# Side-chain swaps in a minibinder against a TIM barrel protein

A surface built largely from loops, with oily side chains lying among charged ones, sets a binder a difficult chemical problem: it must cover the nonpolar groups while giving suitable partners to the polar groups it draws out of water. The target here, a xylose isomerase-like TIM barrel domain-containing protein from Paracoccus, presented such a surface to a helical minibinder of 79 residues. All structures and outcomes below were predicted by computation, and none was checked by experiment.

Target sequence: MVERILTLHQLSLRDTDPMALVHTAAATGFPFVTVFLHPPAPQLDIFPRLLPGAPTRAFAQALRADGVQVHNIEALPFSSRTDPADYLQVLDHAAEIGARRTTVLIYDRDLARASDRLSQTCDAAAARGIALSIEFMAFSSLSTVGEAADFVRQNGHANLSLLVDPLHLARTGGSPAQLGPLADTIGALQFCDAMLATPEDAFREAVEDRAIPGEGELPLQALLDATDPGLPLDVEVPMLRLQKQGLDPVARAQLLKRALQHYRL

Starting binder sequence: DEELLKELKELAKKLLRKYLEDLESGDSKKIKEANENQREEAREYADKKGDDDPESEVVIQFLIYLAKSSGNVEEFINS

Backbone model:
């Protein structure tokens, strides 16, 4: 029996810092966390990041004390101005905390340039035992799962794969039915829910308020059934509405943990 | 590029002014259209820039998001 790597994403608890994320994961039975080490864009440096040095040493102690591990870190954006050498320090930091995966965001429209620069980061990550997973979304140069899968296949690095977020899959016109033929490209899944209807603000939906699995209309069991049951699963459900209603981080994470019981993982 | 960032900020301000007008209407359909128009105009701008500014769409969307999330949309517009 193979147990899935089950991860609590820091965006699920936007009001926490990395230490509080670890304690909340431990209290609610999430064995792994995803933590921010680098902003997803220079303009989006608003999520508390784990800083190197003393903060990282304290964080590592909390991981050991609470029996929690880091699986993934956010995030390495690739724009027209990206120098892959700047990411070596981020990869060293990720390795220091035991991360096995890093989220990649492709904003550079010159896909050949992006692929060349990403290859350098793939080499550096492989040297540290770290895999890279591209998250496609409406707001990036690789918006559909098909485009992103083609990019991964053309790049060819063994440690490069897709991260499939069911929200971004749905909002770019995709469905779980597409994933079987793309199985060789998929390295990780995220987990959240949403209504099928177009939201008033797609950016705010993605970063502020997603539905708890089972409370929306996304085909989540079909997503799980269409992909390898051994893939890591990263629960990313920003819940700003519940936060403003006074539900604390542990209570919110417990809602997520209970929701997962309704799925064949 | 600071000159590019200033251009992107001015476009974001323009799109946010339209959003505020539609928000005051209280019409959920108009608000959805305003938000979709923000993405479309950002994409059209990025397309016109070609290789010179391939990230402009995402930068504009992030600037708009930050203004909305801060609760200071009018302060951003007037800055």
């Amino acid at each position: 029996m193979v147990e899935r790597i089950l991860t609590l994403h820091q965006l699920s608890l936007r009001d926490t810092d990395p230490m509080a994320l670890v304690h909340t994961a431990a209290a609610t039975g999430f064995p792994f966390v995803t933590v921010f080490l680098h902003p997803p864009a220079p303009q989006l440096d608003i999520f508390p990041r784990l800083l190197p040095g003393a903060p990282t040493r304290a964080f590592a102690q909390a991981l050991r004390a609470d029996g929690v591990q880091v699986h993934n870190i956010e995030a390495l954006p690739f724009s027209s101005r990206t120098d892959p050498a700047d990411y070596l320090q981020v990869l060293d930091h990720a390795a220091e905390i035991g991360a096995r995966r890093t989220t990649v965001l492709i904003y550079d429209r010159d896909l050949a340039r992006a692929s060349d620069r990403l290859s350098q980061t793939c080499d550096a990550a492989a040297a540290r035992g770290i895999a890279l997973s591209i998250e496609f979304m409406a707001f990036s140069s690789l918006s559909t799962v098909g485009e992103a899968a083609d990019f991964v296949r053309q790049n060819g690095h063994a440690n490069l794969s897709l991260l499939v977020d069911p929200l971004h899959l749905a909002r770019t016109g995709g469905s779980p039915a597409q994933l079987g033929p793309l199985a060789d490209t998929i390295g990780a899944l995220q987990f959240c829910d949403a209504m099928l209807a177009t939201p008033e603000d797609a950016f705010r939906e993605a970063v502020e308020d997603r539905a708890i699995p089972g409370e929306g209309e996304l085909p989540l069991q079909a997503l799980l059934d269409a992909t390898d049951p051994g893939l890591p699963l990263d629960v990313e459900v920003p819940m700003l509405r519940l936060q403003k209603q006074g539900l604390d981080p542990v209570a919110r994470a417990q809602l997520l943990k209970r929701a997962l019981q309704h799925y064949r993982l | 590029d600071e000159e590019l960032l200033k251009e992107l900020k001015e476009l974001a301000k323009k799109l946010l002014r339209k959003y505020l007008e539609d928000l005051e209407s209280g019409d959920s359909k108009k608000i959805k259209e305003a938000n979709e128009n923000q993405r479309e105009e950002a994409r059209e701008y990025a397309d016109k820039k070609g290789d010179d500014d391939p990230e402009s769409e995402v930068v504009i969307q992030f600037l708009i998001y930050l203004a909305k999330s801060s609760g200071n949309v009018e302060e951003f517009i007037n800055s």

Every swap was made in the binder, and each design was built from, and compared with, the best design so far.

## Glutamine 38 to threonine, proline 54 to alanine and phenylalanine 62 to tryptophan

Gln38, in helix 2, had no stable target partner. In helix 3, Pro54 rested against target Arg109, and Phe62 against target Ala41, Gln43, Leu44 and Phe203. With all three swapped, computed binding went up sharply, and this became the best design so far.

The binder shifted position. Trp62 lay among target Leu44, Ile46, Phe47, Phe203 and Val207, a nonpolar cluster that probably suited its larger ring. Ala54, which has the backbone NH that proline lacks, formed a main-chain hydrogen bond with target Tyr107, and binder Asp52 gained one with target Arg109. Thr38 stayed unengaged. The gain could not be assigned to any single swap.

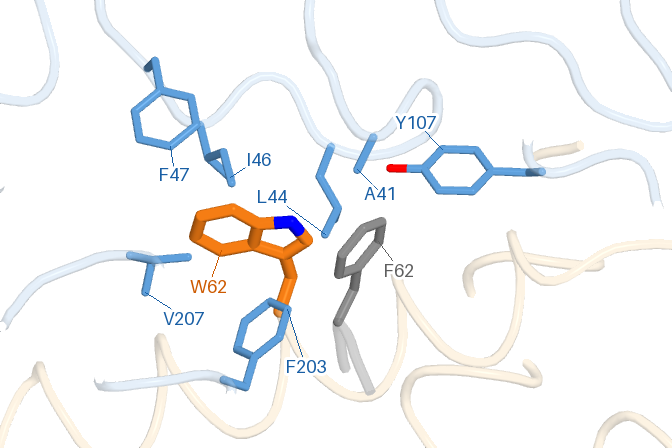
Phenylalanine 62 to tryptophan, with the old side chain gray, the new one orange and target residues, including Leu44, Ile46, Phe47, Phe203 and Val207, blue. Throughout, dashed lines are the polar contacts of just the one model drawn; some don't hold up in repeat predictions, and the text doesn't count them.

## Glutamate 41 to aspartate, aspartate 52 to asparagine and isoleucine 64 to valine

Of these residues, only Asp52, in a loop, held the target steadily, through its backbone bond to Arg109. Predicted affinity was essentially unchanged, and the swaps were dropped. Asn52 kept the bond, while the shortened side chains at 41 and 64 remained free of the target.

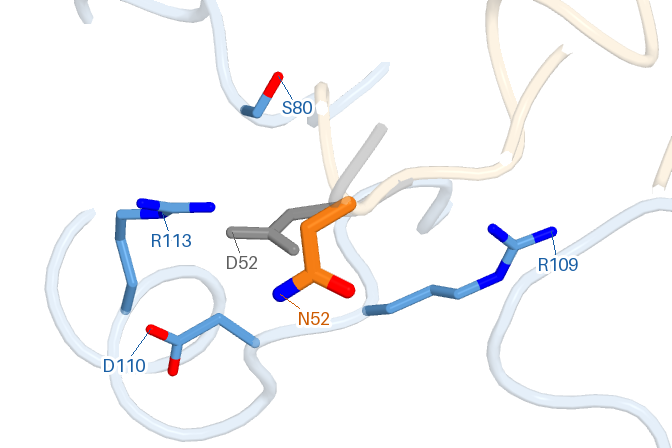
Aspartate 52 to asparagine, near target Ser80, Arg109, Asp110 and Arg113.

## Lysine 68 to proline

Lys68, in helix 3, formed a salt bridge with target Asp201. Replacing it was predicted to impair binding severely, so lysine was kept. Pro68 had no lasting contact, and the distant bridge from binder Asp47 to target Arg109 also disappeared. Proline both removes the charge and interrupts helical hydrogen bonding, and either could have contributed.

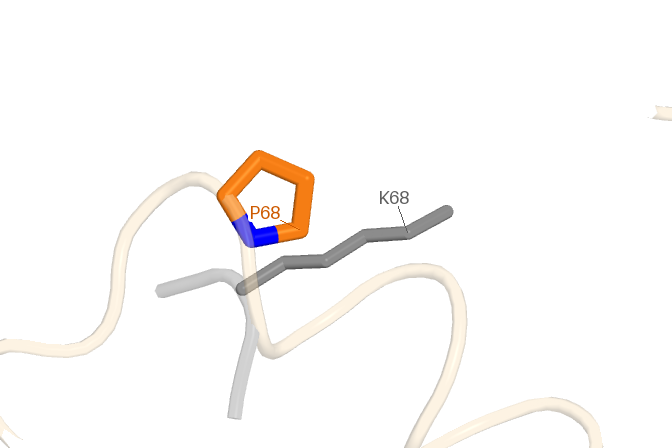
Lysine 68 to proline, with the old binder overlaid on the new pose and no target residue near enough to draw.

## Lysine 18 to leucine

Lys18, in helix 1, made no consistent contact with the target. The predicted effect of leucine was positive, and this replaced the best design so far. Leu18 did not engage the target either, but binder Ser28 gained a hydrogen bond to target Glu200, and Ile31 settled against the same residue. Leucine may have steadied the helical bundle and so positioned helix 2, although that explanation was indirect.

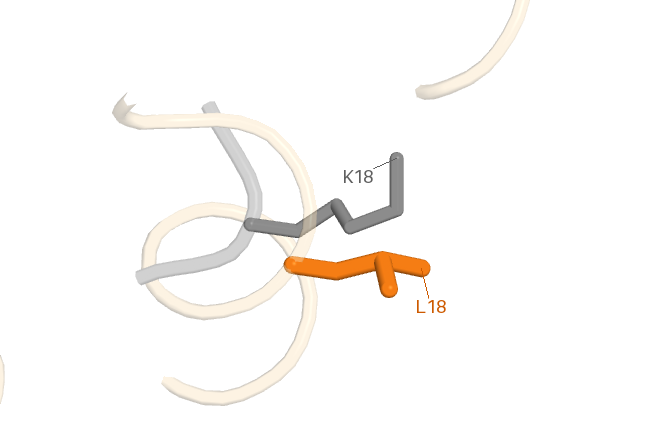
Lysine 18 to leucine, with no target residue close enough to be shown.

## Aspartate 52 to asparagine

Here Asp52, bonded through its backbone to target Arg109, was swapped alone. Computed binding held level, and aspartate stayed. Asn52 preserved the bond and also leaned against Arg109, suggesting that the main chain mattered more here than the charge.

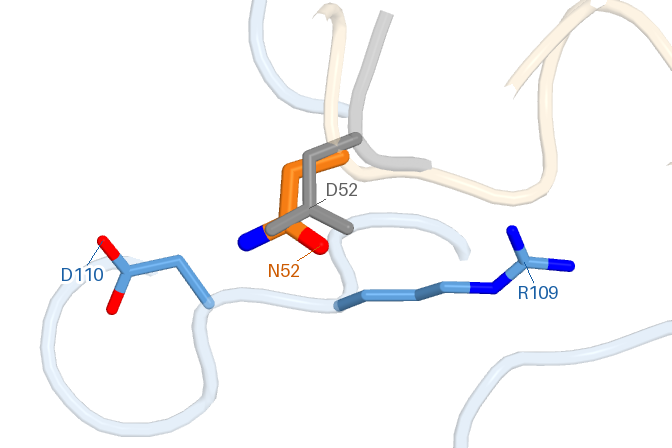
Aspartate 52 to asparagine, beside target Arg109 and Asp110.

## Asparagine 35 to aspartate, leucine 66 to glutamate and serine 69 to arginine

Asn35, in helix 2, hydrogen-bonded to the backbone of target Glu200 and lay against Asp201. In helix 3, Leu66 touched target Ile46, while Ser69 had no regular partner. Predicted affinity decreased steeply, and the design was set aside.

Asp35 lost the hydrogen bond and placed a negative charge near target Asp201. Glu66 brought another against the nonpolar Ile46, and Arg69 only grazed target Glu208. Either new acid was a plausible cause.

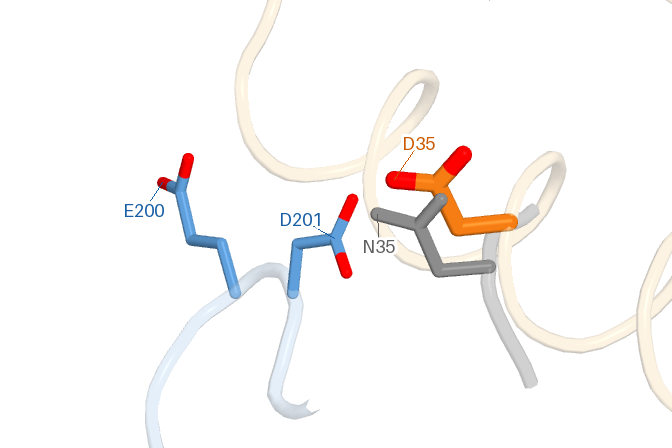
Asparagine 35 to aspartate, next to target Glu200 and Asp201.

## Arginine 39 to glutamine

From helix 2, Arg39 reached the backbone of target Ala138 with a hydrogen bond. The predicted effect of the swap was neutral, and arginine remained. The shorter Gln39 merely brushed target Ala202 and Phe203. The lost bond was apparently dispensable, or was offset by new contacts such as that between binder Asp51 and target Ser80.

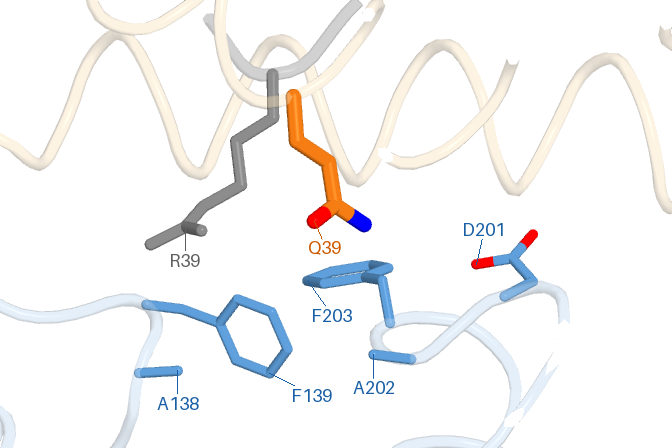
Arginine 39 to glutamine, among target Ala138, Phe139, Ala202 and Phe203.

## Glutamine 61 to methionine

Gln61, in helix 3, lay against target Phe203. Methionine left computed binding about where it was and was not adopted. It met the same ring, so the contact seemed to need only a side chain of similar reach, polar or not.

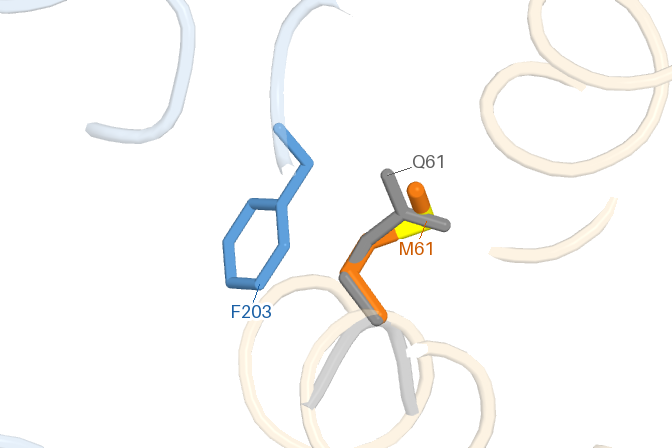
Glutamine 61 to methionine, against target Phe203.

## Lysine 32 to valine

Lys32, in helix 2, hydrogen-bonded to the backbone of target Thr198 and ran alongside Pro199 and Glu200. Predicted affinity scarcely moved, and the swap was not retained. Val32 kept only the Glu200 contact, which suggested that lysine's longer reach added little.

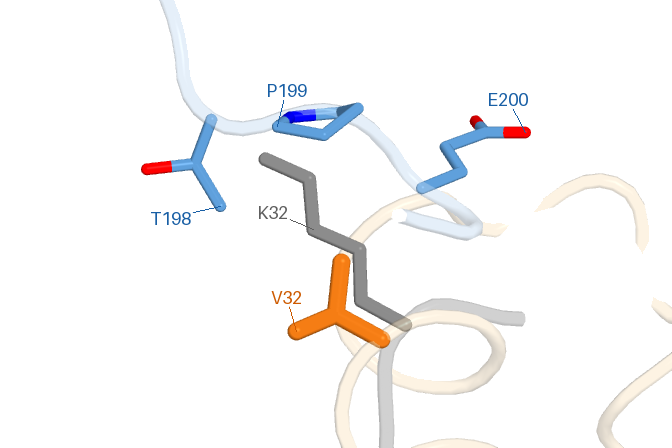
Lysine 32 to valine, by target Thr198, Pro199 and Glu200.

## Leucine 4 to isoleucine

Leu4, in helix 1, made glancing contact with target Gln43 and Arg81. No real change in binding was predicted, and leucine stayed. Ile4 sat more firmly against Arg81, but exchanging similar side chains at the rim probably altered little.

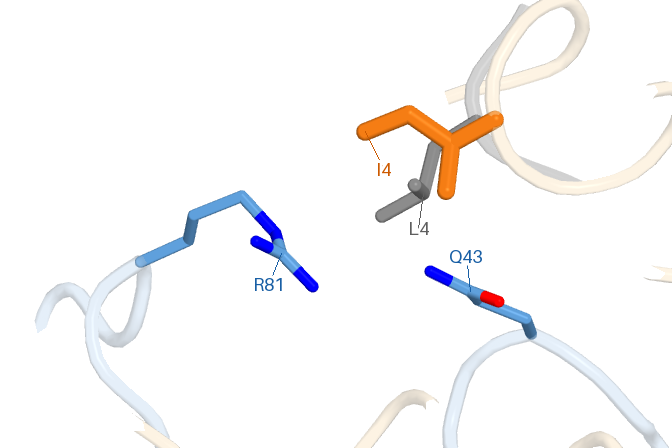
Leucine 4 to isoleucine, near target Gln43 and Arg81.

## Asparagine 35 to aspartate, glutamate 36 to glutamine and aspartate 52 to asparagine

Asn35 bonded to the backbone of target Glu200, Glu36 had no persistent partner, and Asp52 bonded to target Arg109. Computed binding went down a long way, and the swaps were discarded.

Asp35 again faced target Asp201, and binder Ser28, Arg39 and Asp47 lost polar links to the target. Since Gln36 stayed unengaged and Asn52 had been neutral alone, suspicion fell on Asp35, whose carboxylate cannot donate a hydrogen bond as the amide can.

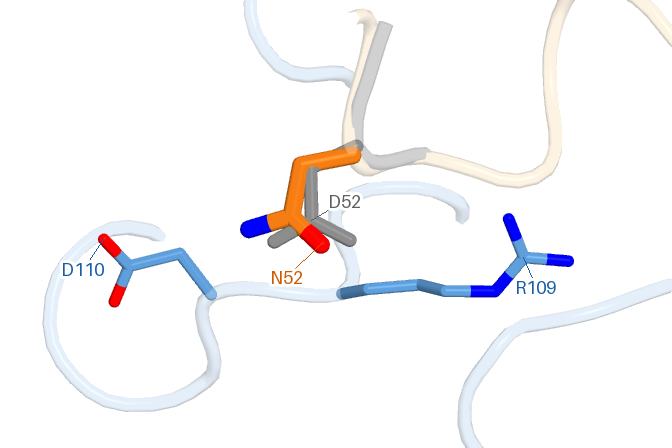
Aspartate 52 to asparagine, with target Arg109 and Asp110.

## Asparagine 35 to aspartate, glutamine 61 to methionine and leucine 66 to glutamate

The original residues met target Glu200 and Asp201 (Asn35), Phe203 (Gln61) and Ile46 (Leu66). The predicted effect was strongly negative, leaving the best design so far in place.

Met61, harmless alone, now touched target Phe139 as well. Glu66 retained little contact with Ile46, and Asp35 once more sat near Asp201. Charge repulsion fitted the losses in all three designs containing Asp35, although that swap was never isolated.

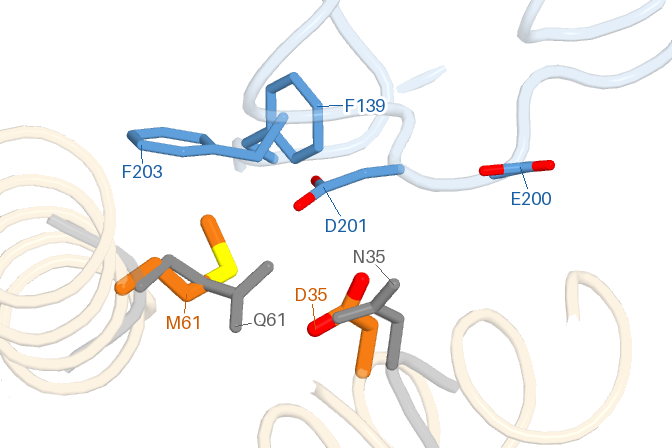
Asparagine 35 to aspartate and glutamine 61 to methionine, with target Phe139, Glu200, Asp201 and Phe203.

## Leucine 63 to arginine

Leu63, in helix 3, rested on target Leu44. Arginine was predicted to impair binding and was rejected. It still touched Leu44, but its charge was probably ill suited to that nonpolar neighbor. The salt bridge from binder Glu57 to target Arg109 was also lost.

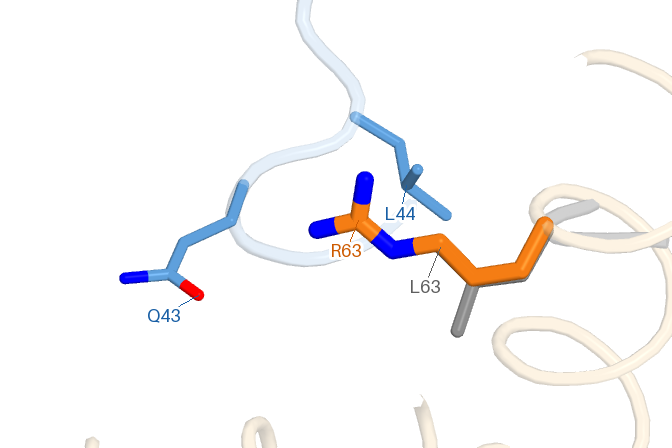
Leucine 63 to arginine, beside target Gln43 and Leu44.

## Leucine 4 to proline, leucine 5 to methionine and leucine 66 to methionine

Leu4 skimmed target Gln43 and Arg81, Leu5 lay against Gln43, and Leu66 against Ile46. Predicted affinity decreased, so all three leucines stayed. Pro4 lost contact, Met5 moved to target Leu44, and Met66 only lightly met Leu44 and Ile46. A disturbed helix 1 or a looser fit at position 66 could have explained the result.

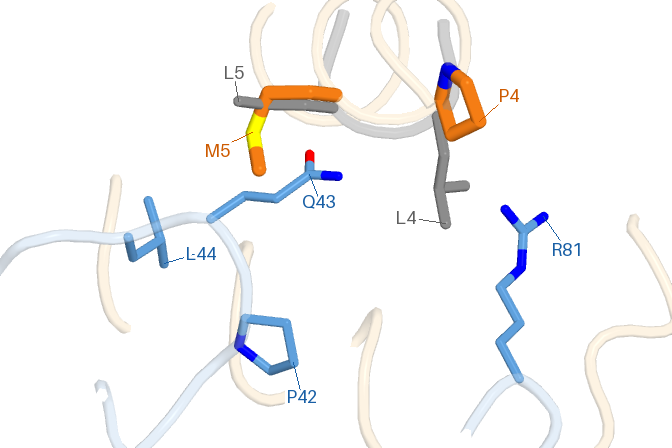
Leucine 4 to proline and leucine 5 to methionine, near target Pro42, Gln43, Leu44 and Arg81.

## Alanine 54 to serine, glutamate 55 to threonine and tyrosine 65 to isoleucine

Ala54 bonded to the backbone of target Tyr107. Glu55 formed a hydrogen bond with target Ser79 and a salt bridge with Arg81. Tyr65 hydrogen-bonded to target Arg14 and Glu208 while lying along Phe203, Arg204 and Val207. Computed binding went down, and the design was not kept.

Ser54 preserved its bond and added one to the backbone of target Phe139. Thr55 and Ile65 kept much of their packing but lost their polar links, a likely cost that could not be divided between them.

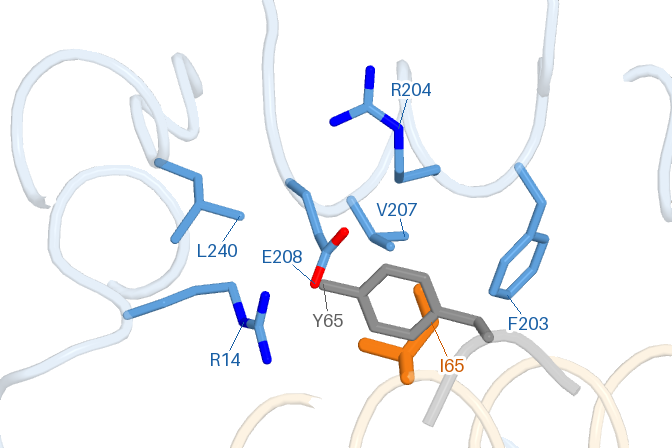
Tyrosine 65 to isoleucine, among target Arg14, Phe203, Arg204, Val207 and Glu208.

## The resulting binder and the preferences of the site

The best design overall carried Leu18, Thr38, Ala54 and Trp62. Its predicted binding far exceeded that of the starting binder, and its interface was modelled with confidence.

Final binder sequence: DEELLKELKELAKKLLRLYLEDLESGDSKKIKEANENTREEAREYADKKGDDDAESEVVIQWLIYLAKSSGNVEEFINS

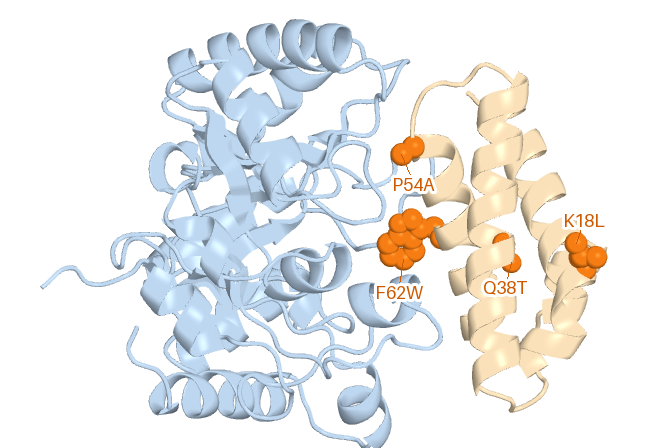
The final complex, with the target pale blue, the binder pale orange and side chains that differ from the start as orange spheres.

The predictions favored a nonpolar center on helix 3: a large aromatic at position 62, flanked by leucines at 63 and 66, covering the target patch around Leu44, Ile46 and Phe203. Around it, they favored a backbone NH at 54 for target Tyr107, an acid at 55 for Arg81, and tyrosine at 65 for Arg14 and Glu208. The target's acidic Glu200 and Asp201 were best met by a neutral hydrogen-bond donor at 35 and lysine at 68. Several of these preferences rested on combined swaps.

Leucine at 18 helped without touching the target, while positions 4, 32, 39, 52 and 61 each tolerated a substitution. The predictions argued against an acid facing target Asp201, charges against the nonpolar patch, and proline within helix 3.